The target is a dinitrogenase iron-molybdenum cofactor biosynthesis domain-containing protein from the TACK group: MQNSILGVSVLKKPCRVLIPSYEPGTLDSKIYPHWKDAEVFVQVEFDDNRIYEVKKHKLSSDDLIINIVKRENIAYVITYSLSIRALELLQKAGVKVLSPLEAVSTVGEAIDKFRKCDLAVVKLNKTPMSTIEELCSP

The starting design is a 63-residue minibinder: NIEDLSEEEIKEIVEYLRKNRELILEIIEAAGGDDPYIVLPVKTKKGIYVLPFNIDFLIKLLQ

The two are predicted to dock like this:
Amino acid sequence: MQNSILGVSVLKKPCRVLIPSYEPGTLDSKIYPHWKDAEVFVQVEFDDNRIYEVKKHKLSSDDLIINIVKRENIAYVITYSLSIRALELLQKAGVKVLSPLEAVSTVGEAIDKFRKCDLAVVKLNKTPMSTIEELCSP
Amino acid sequence: NIEDLSEEEIKEIVEYLRKNRELILEIIEAAGGDDPYIVLPVKTKKGIYVLPFNIDFLIKLLQ
């Protein structure tokens, strides 16, 4: 199995991840199911061993989340789902999108799945259909 | 494109969607209908496919 780049890259330096969530916007917060209109977006900076920072972003109606993604140098987004347009915008910004294949309760659990390379890489298949190996590779 | 999938793969995708009905219905509610499609990973015996799904189709399938 070609393993996810996620497990190897985290060992070398901290990375920043953005996760749509419910209030209060901590590691214990429930993940919001879709990349749109979340109550907050939780930013986590971490490596394999520790979490260095947990920061929330609460957007007003005029704010664009893509501007935060770019400003904060977000490397990955973890979300259950997103629109085709949102995926295109994130990919153009150089951000990799990851999704749990099953229900995950909290932000912290999503980070644990990231560390274990247990998230699917969201990259649209055209033809032929991808394998799990392709979905786990950046 | 659903037409590029074998009949067996389509059945497996439908089975996966139905097994995860509660999660997918939560996703649909959160999406709010502004976009007609959502992108989801789905698990089959052959692997994981990442596909766009029409929301109205998902609602009909999971009712």
């Amino acid at each position: 199995m070609q393993n996810s780049i996620l497990g190897v890259s985290v060992l070398k330096k901290p990375c920043r991840v953005l996760i749509p969530s419910y209030e209060p916007g901590t590691l214990d917060s429930k993940i919001y199911p879709h990349w749109k209109d979340a109550e907050v977006f939780v930013q986590v900076e971490f490596d394999d061993n520790r979490i260095y920072e947990v920061k929330k972003h609460k957007l007003s109606s005029d704010d664009l989340i893509i501007n935060i993604v770019k400003r904060e140098n977000i490397a990955y987004v973890i979300t259950y789902s997103l629109s085709i347009r949102a995926l295109e915008l994130l990919q153009k910004a150089g951000v990799k999108v990851l999704s749990p294949l099953e229900a995950v309760s909290t932000v912290g659990e999503a980070i644990d799945k990231f560390r274990k390379c247990d998230l699917a890489v969201v990259k649209l298949n055209k033809t032929p259909m991808s394998t799990i190996e392709e979905l786990c590779s950046p | 494109n659903i037409e590029d999938l074998s009949e067996e793969e389509i059945k497996e995708i439908v089975e996966y969607l139905r097994k995860n009905r509660e999660l997918i219905l939560e996703i649909i509610e959160a999406a709010g209908g502004d976009d007609p499609y959502i992108v989801l990973p789905v698990k089959t015996k052959k692997g994981i496919y990442v596909l766009p799904f029409n929301i109205d189709f998902l609602i009909k399938l999971l009712q």

The site runs across several target loops. The binder's first helix lies against the target's Y32, P33, H34 and Y80, and the following loop reaches K36 and S83. Its first strand pairs with the backbone of target L82, beside I84, while its second runs along target V122 to N125. Every structure and binding outcome here is computed, and none is measured.

Each variant is built on the running best, initially the starting design, and compared with it. Changes are always in the binder, and the residues they touch belong to the target.

## Variant 1: position 50

Problem: V50, in the second strand, rests on target V122 and K123 and hydrogen-bonds to N125 through its backbone. What does V50Q do?

Solution: It is predicted to diminish binding, and no reliable pose emerges. Glutamine is longer and more polar than valine, and may fit poorly against this stretch.

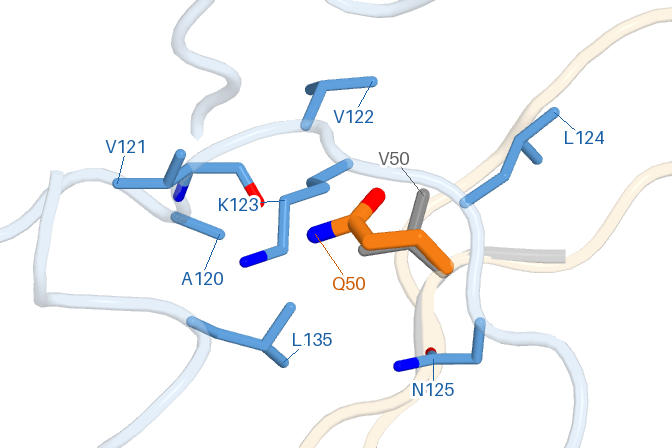
V50Q laid onto the earlier pose near target V122, K123 and N125, with the old side chain gray, the new one orange and target residues blue. The close-ups each come from a single predicted structure, whose polar contacts are dashed; a bond that most other predictions lack is treated as absent in the text.

## Variant 2: positions 5, 20 and 31

Problem: Loop residue L5 has no lasting contact. In the first helix, N20 grazes target L101 and A31 sits against H34. How does L5K+N20H+A31G fare?

Solution: Predicted binding diminishes, and the binder's placement becomes uncertain. Glycine removes the methyl group facing target H34 and could loosen the helix, but any of the three changes may be responsible.

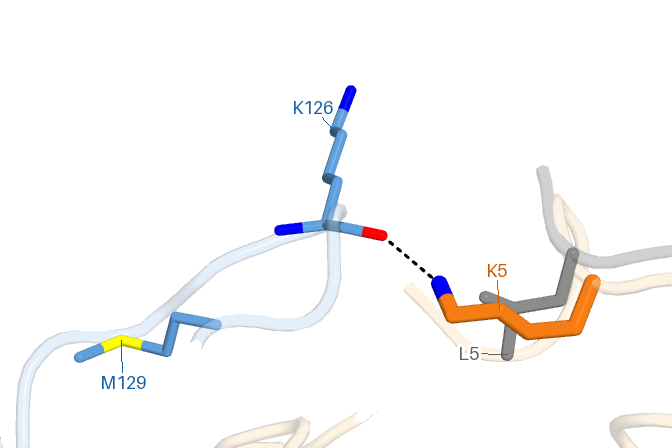
L5K with target K126 and M129.

## Variant 3: position 48

Problem: I48, in the second strand, leans on target L101. What follows from I48Q?

Solution: This change is predicted to diminish binding, leaving no trustworthy pose. A polar amide is probably a poor substitute for hydrocarbon beside a leucine.

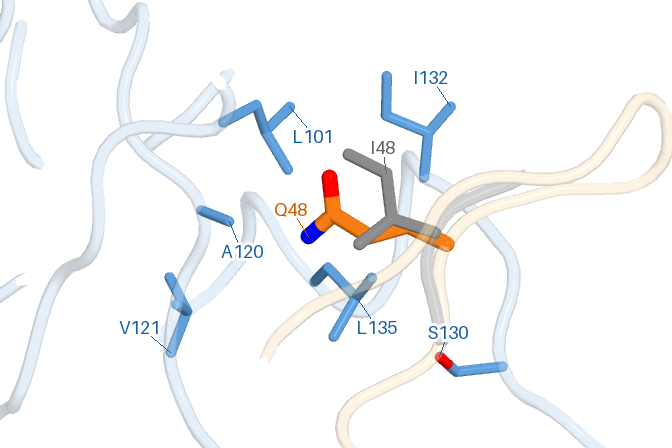
I48Q laid onto the earlier pose near target L101, A120 and V121.

## Variant 4: positions 20, 48 and 49

Problem: N20 only brushes target L101, I48 packs against it, and Y49 skims N125. What about N20W+I48L+Y49L?

Solution: Together they diminish predicted binding. Yet W20 reaches target E102 and A103, L48 adds A120, and the backbone of binder V39 gains a hydrogen bond to S81, while L49 still skims N125. The contacts do not explain the loss.

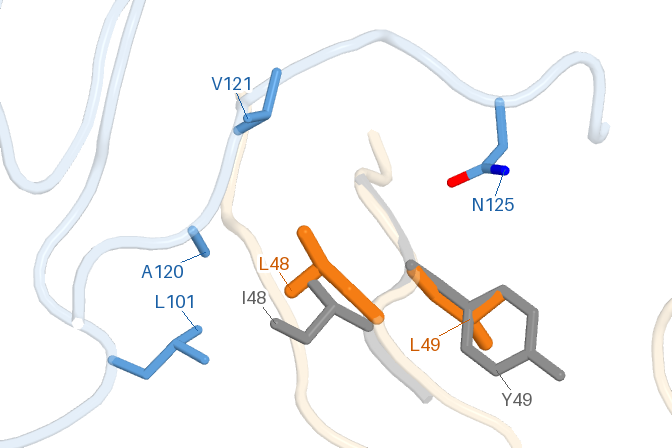
I48L+Y49L near target L101, A120 and N125, with the old binder laid onto the new pose.

## Variant 5: position 50

Problem: V50I adds a carbon to the valine lying on target V122 and K123. What is the effect?

Solution: Binding is predicted to diminish, again without a dependable pose. Isoleucine keeps valine's branching and nonpolar character, so space appears tight here, which would also account for glutamine.

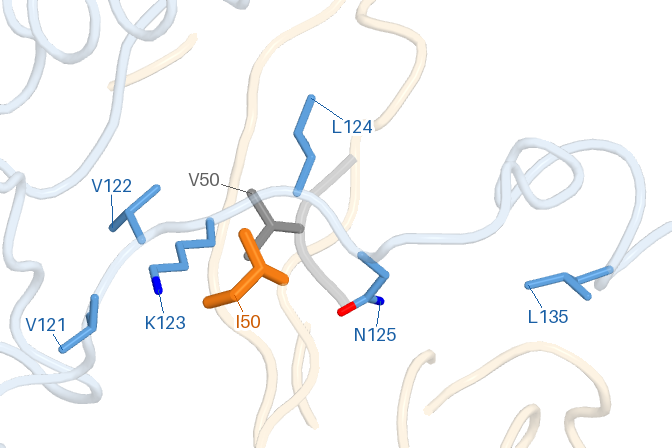
V50I with target V122, K123, L124 and N125.

## Variant 6: positions 20 and 27

Problem: In the first helix, N20 grazes target L101 and I27 nestles against P33, Y80 and S81. What does N20Q+I27M bring?

Solution: The pair is predicted to boost binding and becomes the running best. Both residues keep their partners. Flexible methionine may settle better between the proline and tyrosine rings, and glutamine generally suits helices better than asparagine, but their contributions cannot be separated.

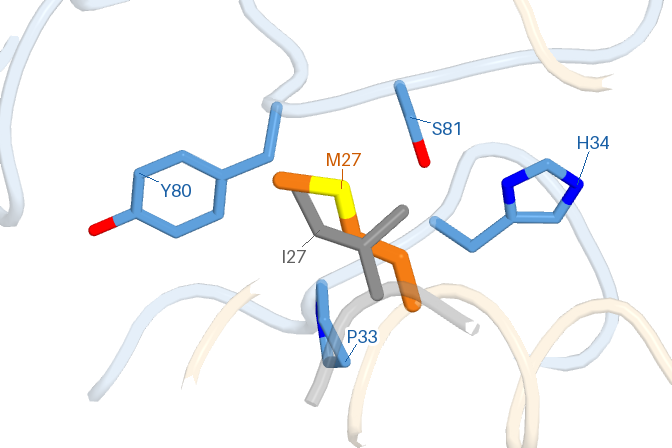
I27M with target P33, Y80 and S81.

## Variant 7: positions 27 and 35

Problem: M27 contacts target P33, Y80 and S81, and loop residue D35 touches S83. What happens with M27I+D35E?

Solution: Predicted binding diminishes. Both positions retain their contacts, and binder E26 gains a salt bridge to target K30. The result is consistent with a preference for methionine at 27, although the longer acid at 35 could be the cause.

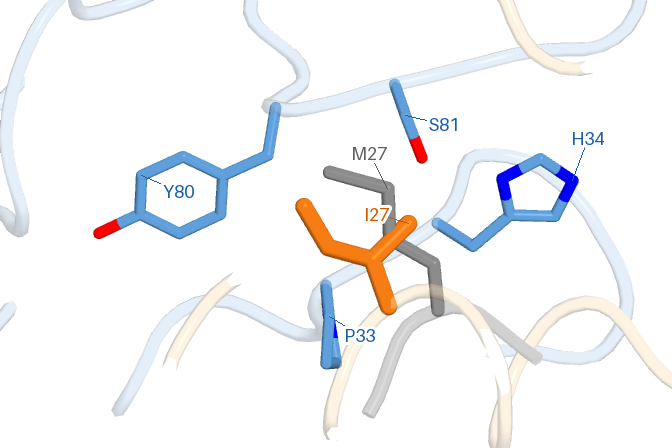
M27I with target P33, Y80 and S81.

## Variant 8: positions 4, 16 and 43

Problem: D4 makes no regular contact, Y16 hydrogen-bonds to the backbone of target L101, and K43 brushes that leucine. How does D4G+Y16H+K43R compare?

Solution: It boosts predicted binding and takes over as the running best. G4 stays off the target, while H16 and R43 merely graze L101. The tyrosine's hydrogen bond seems dispensable, but nothing in these contacts accounts for the gain.

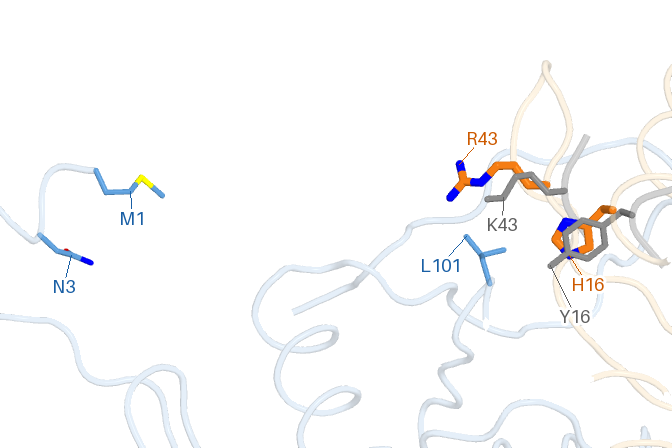
K43R and Y16H with target M1, N3 and L101.

## Variant 9: positions 30, 34 and 49

Problem: A30 rests on target Y32, D34 packs and forms a salt bridge with K36, and Y49 has no steady partner. What comes of A30G+D34E+Y49W?

Solution: The combination is predicted to diminish binding sharply. G30 only skims the target, E34 keeps the salt bridge without the packing, and W49 finds no partner. Binder L23 also loses target A103. A looser fit around the helix end is plausible, though no change is isolated.

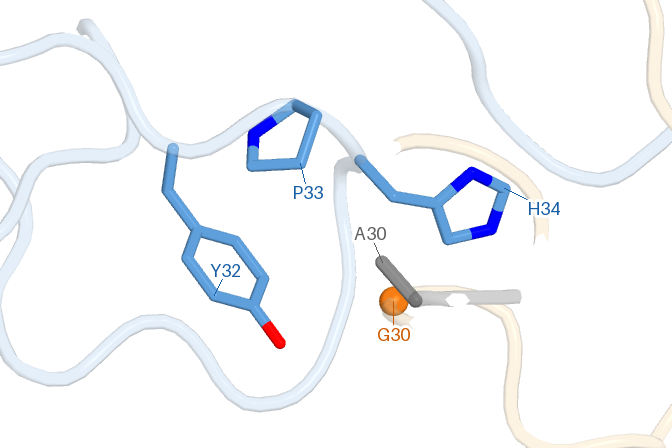
A30G with target Y32, P33 and H34.

## Variant 10: position 2

Problem: I2 lies in the opening loop, with no lasting target contact. What does I2L do?

Solution: Predicted binding is essentially unchanged, and the running best stays. Leucine remains off the interface too, which probably explains the indifference.

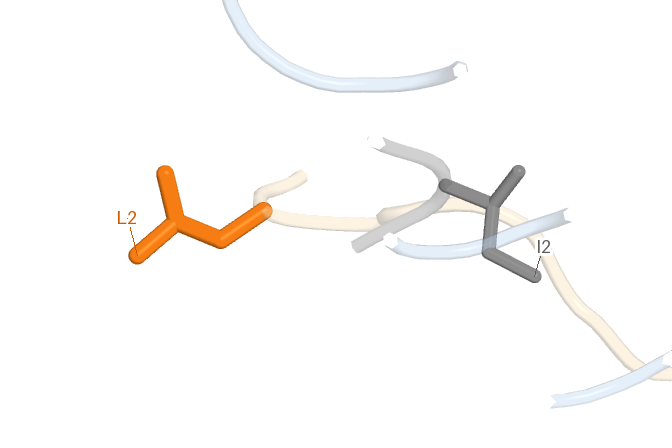
I2L with the old binder laid onto the new pose and no target residue close enough to draw.

## Variant 11: positions 31 and 40

Problem: A31 lies against target H34, and its backbone hydrogen-bonds to K36. L40, in the first strand, brushes Y80 and S81. What about A31D+L40F?

Solution: Predicted binding stays about level, so the pair is not kept. D31 adds a hydrogen bond to target H34, and F40 packs against S81. Binder A30 gains H34, while L23 loses A103. The changes may both be neutral, or may cancel.

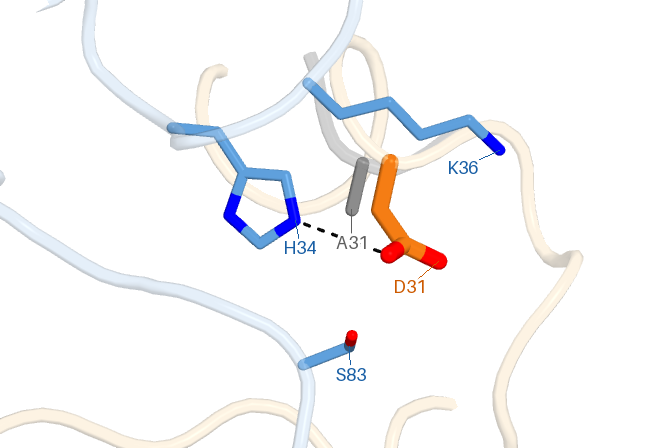
A31D with target H34, K36 and S83.

## Variant 12: position 52

Problem: P52, in the second strand, sits on target I84. How does P52V fare?

Solution: A large loss of binding is predicted. V52 touches target I84 and M129, and binder R43 and F53 pick up L101 and I132. However, binder A31 loses its hydrogen bond to K36, I38 leaves H34, and V39 leaves I84. Proline's rigid ring may hold the strands in a shape that supports those contacts.

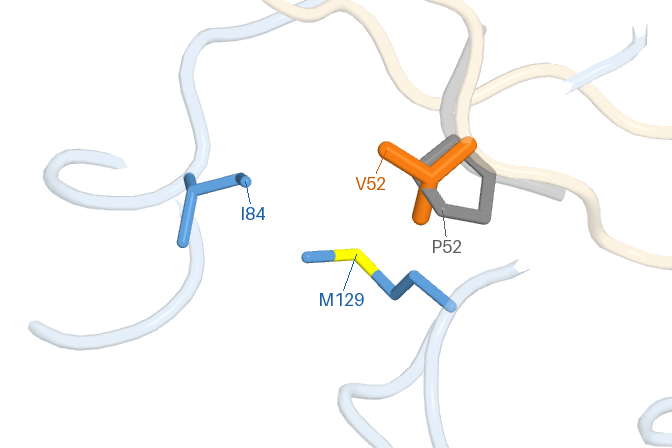
P52V near target I84 and M129, with the old binder laid onto the new pose.

## Variant 13: positions 23 and 43

Problem: Helix residue L23 contacts target Y80 and A103, and R43 grazes L101. What follows from L23Y+R43N?

Solution: Predicted binding diminishes steeply, and no convincing pose remains. Tyrosine may be too bulky for leucine's place, though the asparagine could contribute.

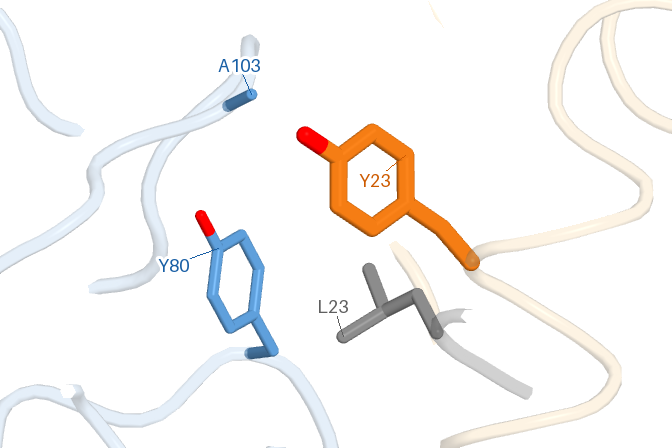
L23Y with target Y80 and A103.

## Variant 14: position 40

Problem: L40 makes only glancing contact with target Y80 and S81. What does L40F do alone?

Solution: It is predicted to boost binding, giving a new running best. F40 packs against target S81, probably filling space that leucine leaves open. This suggests that A31D offsets the benefit in variant 11.

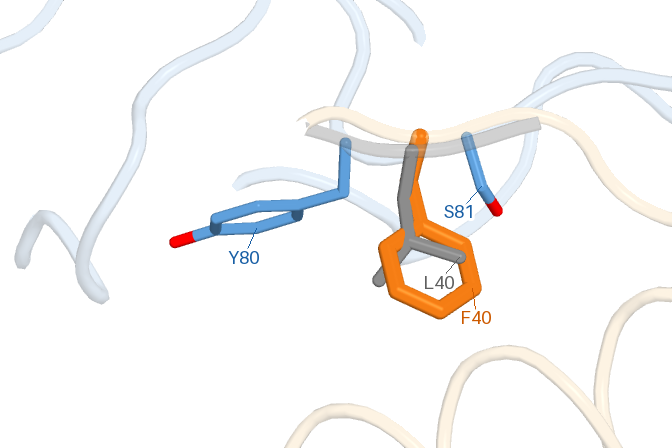
L40F with target Y80 and S81.

## Variant 15: positions 35, 43 and 50

Problem: D35 touches target S83, R43 brushes L101, and V50 lies on V122 and K123. How does D35Y+R43F+V50L compare?

Solution: These changes greatly diminish predicted binding, and the pose is unresolved. Leucine fits the pattern of larger residues faring poorly at 50, but the two new aromatic rings may also matter.

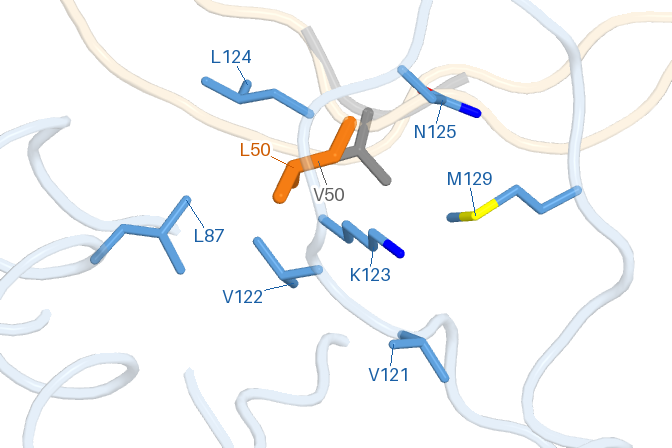
V50L laid onto the earlier pose near target V122, K123 and L124.

## Variant 16: positions 31 and 47

Problem: A31 meets target H34 and K36, while G47, in the second strand, skims P128 and M129. What happens with A31D+G47R?

Solution: Binding is predicted to diminish. D31 hydrogen-bonds to target H34, which binder A30 now touches too, but R47 finds no steady partner. The pose shifts, with binder Y49 leaving P128 and V50 leaving K123. Replacing glycine may disturb this strand, though the aspartate is also suspect.

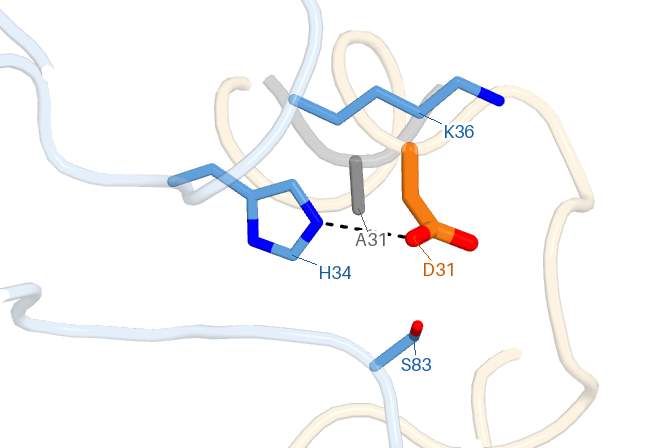
A31D with target H34, K36 and S83.

## Variant 17: position 31

Problem: A31 offers target H34 a methyl group and K36 a backbone hydrogen bond. What does A31N do?

Solution: Asparagine diminishes predicted binding. It keeps both contacts and adds a hydrogen bond to target H34, which binder A30 also reaches. Like aspartate, it may cost more in shed water and helix stability than that bond repays.

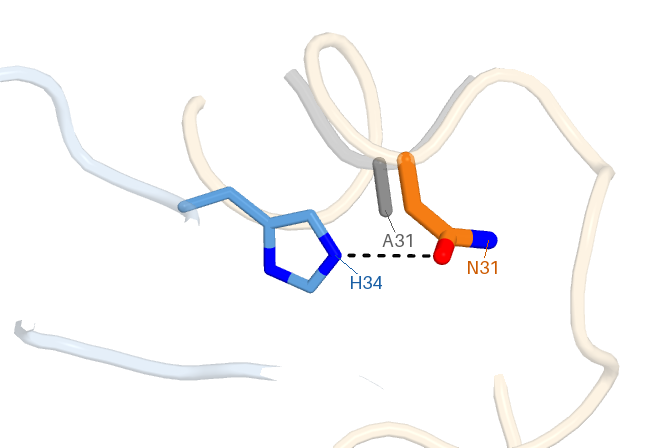
A31N with target H34.

## Variant 18: position 37

Problem: Y37, in the first strand, leans against target I84. What is the effect of Y37N?

Solution: Predicted binding hardly moves, and the running best keeps its tyrosine. N37 only grazes target S83 and I84, so the ring's packing apparently contributes little.

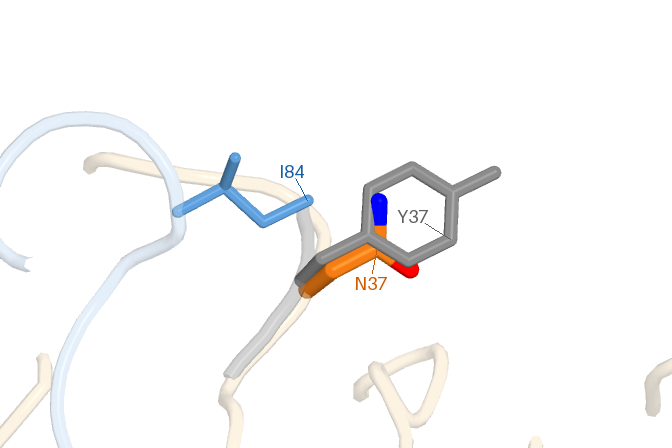
Y37N with target I84.

## Variant 19: positions 25, 31 and 60

Problem: Helix residues L25 and K60 lack regular target contacts, while A31 meets H34 and K36. How does L25R+A31D+K60E fare?

Solution: The trio is predicted to diminish binding. R25 and E60 stay off the interface, and the extra contacts of binder D31 and A30 with target H34 return. A cost from aspartate would agree with the earlier variants, although the other changes could affect the binder's fold.

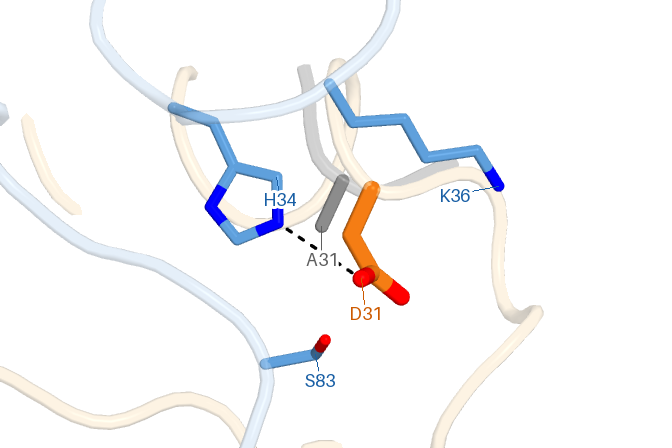
A31D with target H34, K36 and S83.

## What the predictions favor

The best design overall is variant 14, carrying D4G+Y16H+N20Q+I27M+L40F+K43R: NIEGLSEEEIKEIVEHLRKQRELILEMIEAAGGDDPYIVFPVRTKKGIYVLPFNIDFLIKLLQ

It is predicted to bind far better than the starting design, and its interface is modelled with confidence.

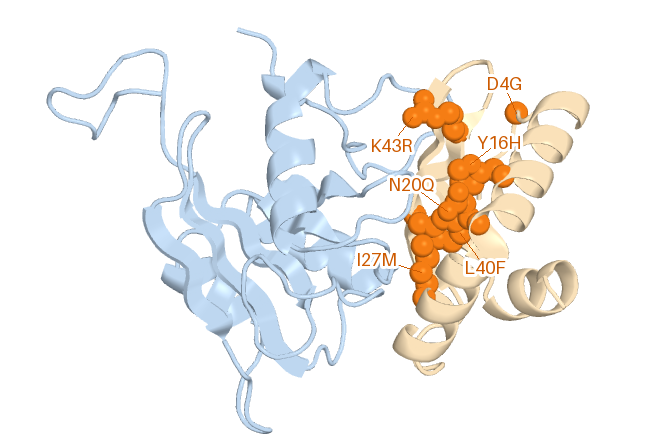
The whole final complex, with the target pale blue, the binder pale orange and side chains that differ from the start as orange spheres.

Along the first helix, the predictions favor leucine at 23 against target Y80, methionine at 27 against P33, Y80 and S81, and alanines at 30 and 31 against Y32 to H34. Next comes aspartate at 34, paired with target K36. The evidence for 23, 27, 30 and 34 comes only from combined changes.

In the strands, binder V39 pairs with the backbone of target L82, and P41 rests on S99, L101 and A120, though neither is varied. Single changes support phenylalanine at 40 against target S81, nonpolar isoleucine at 48 against L101 and A120, compact valine at 50 against V122 and K123, and proline at 52 against I84 and L124. Positions 2 and 37 tolerate the substitutions tried.

The predictions argue against anything larger than valine at 50, a polar side chain at 48 and loss of the proline at 52. They also disfavor aspartate or asparagine at 31, despite the added hydrogen bond. On this target, they tend to reward well-fitted nonpolar side chains more than extra polar contacts.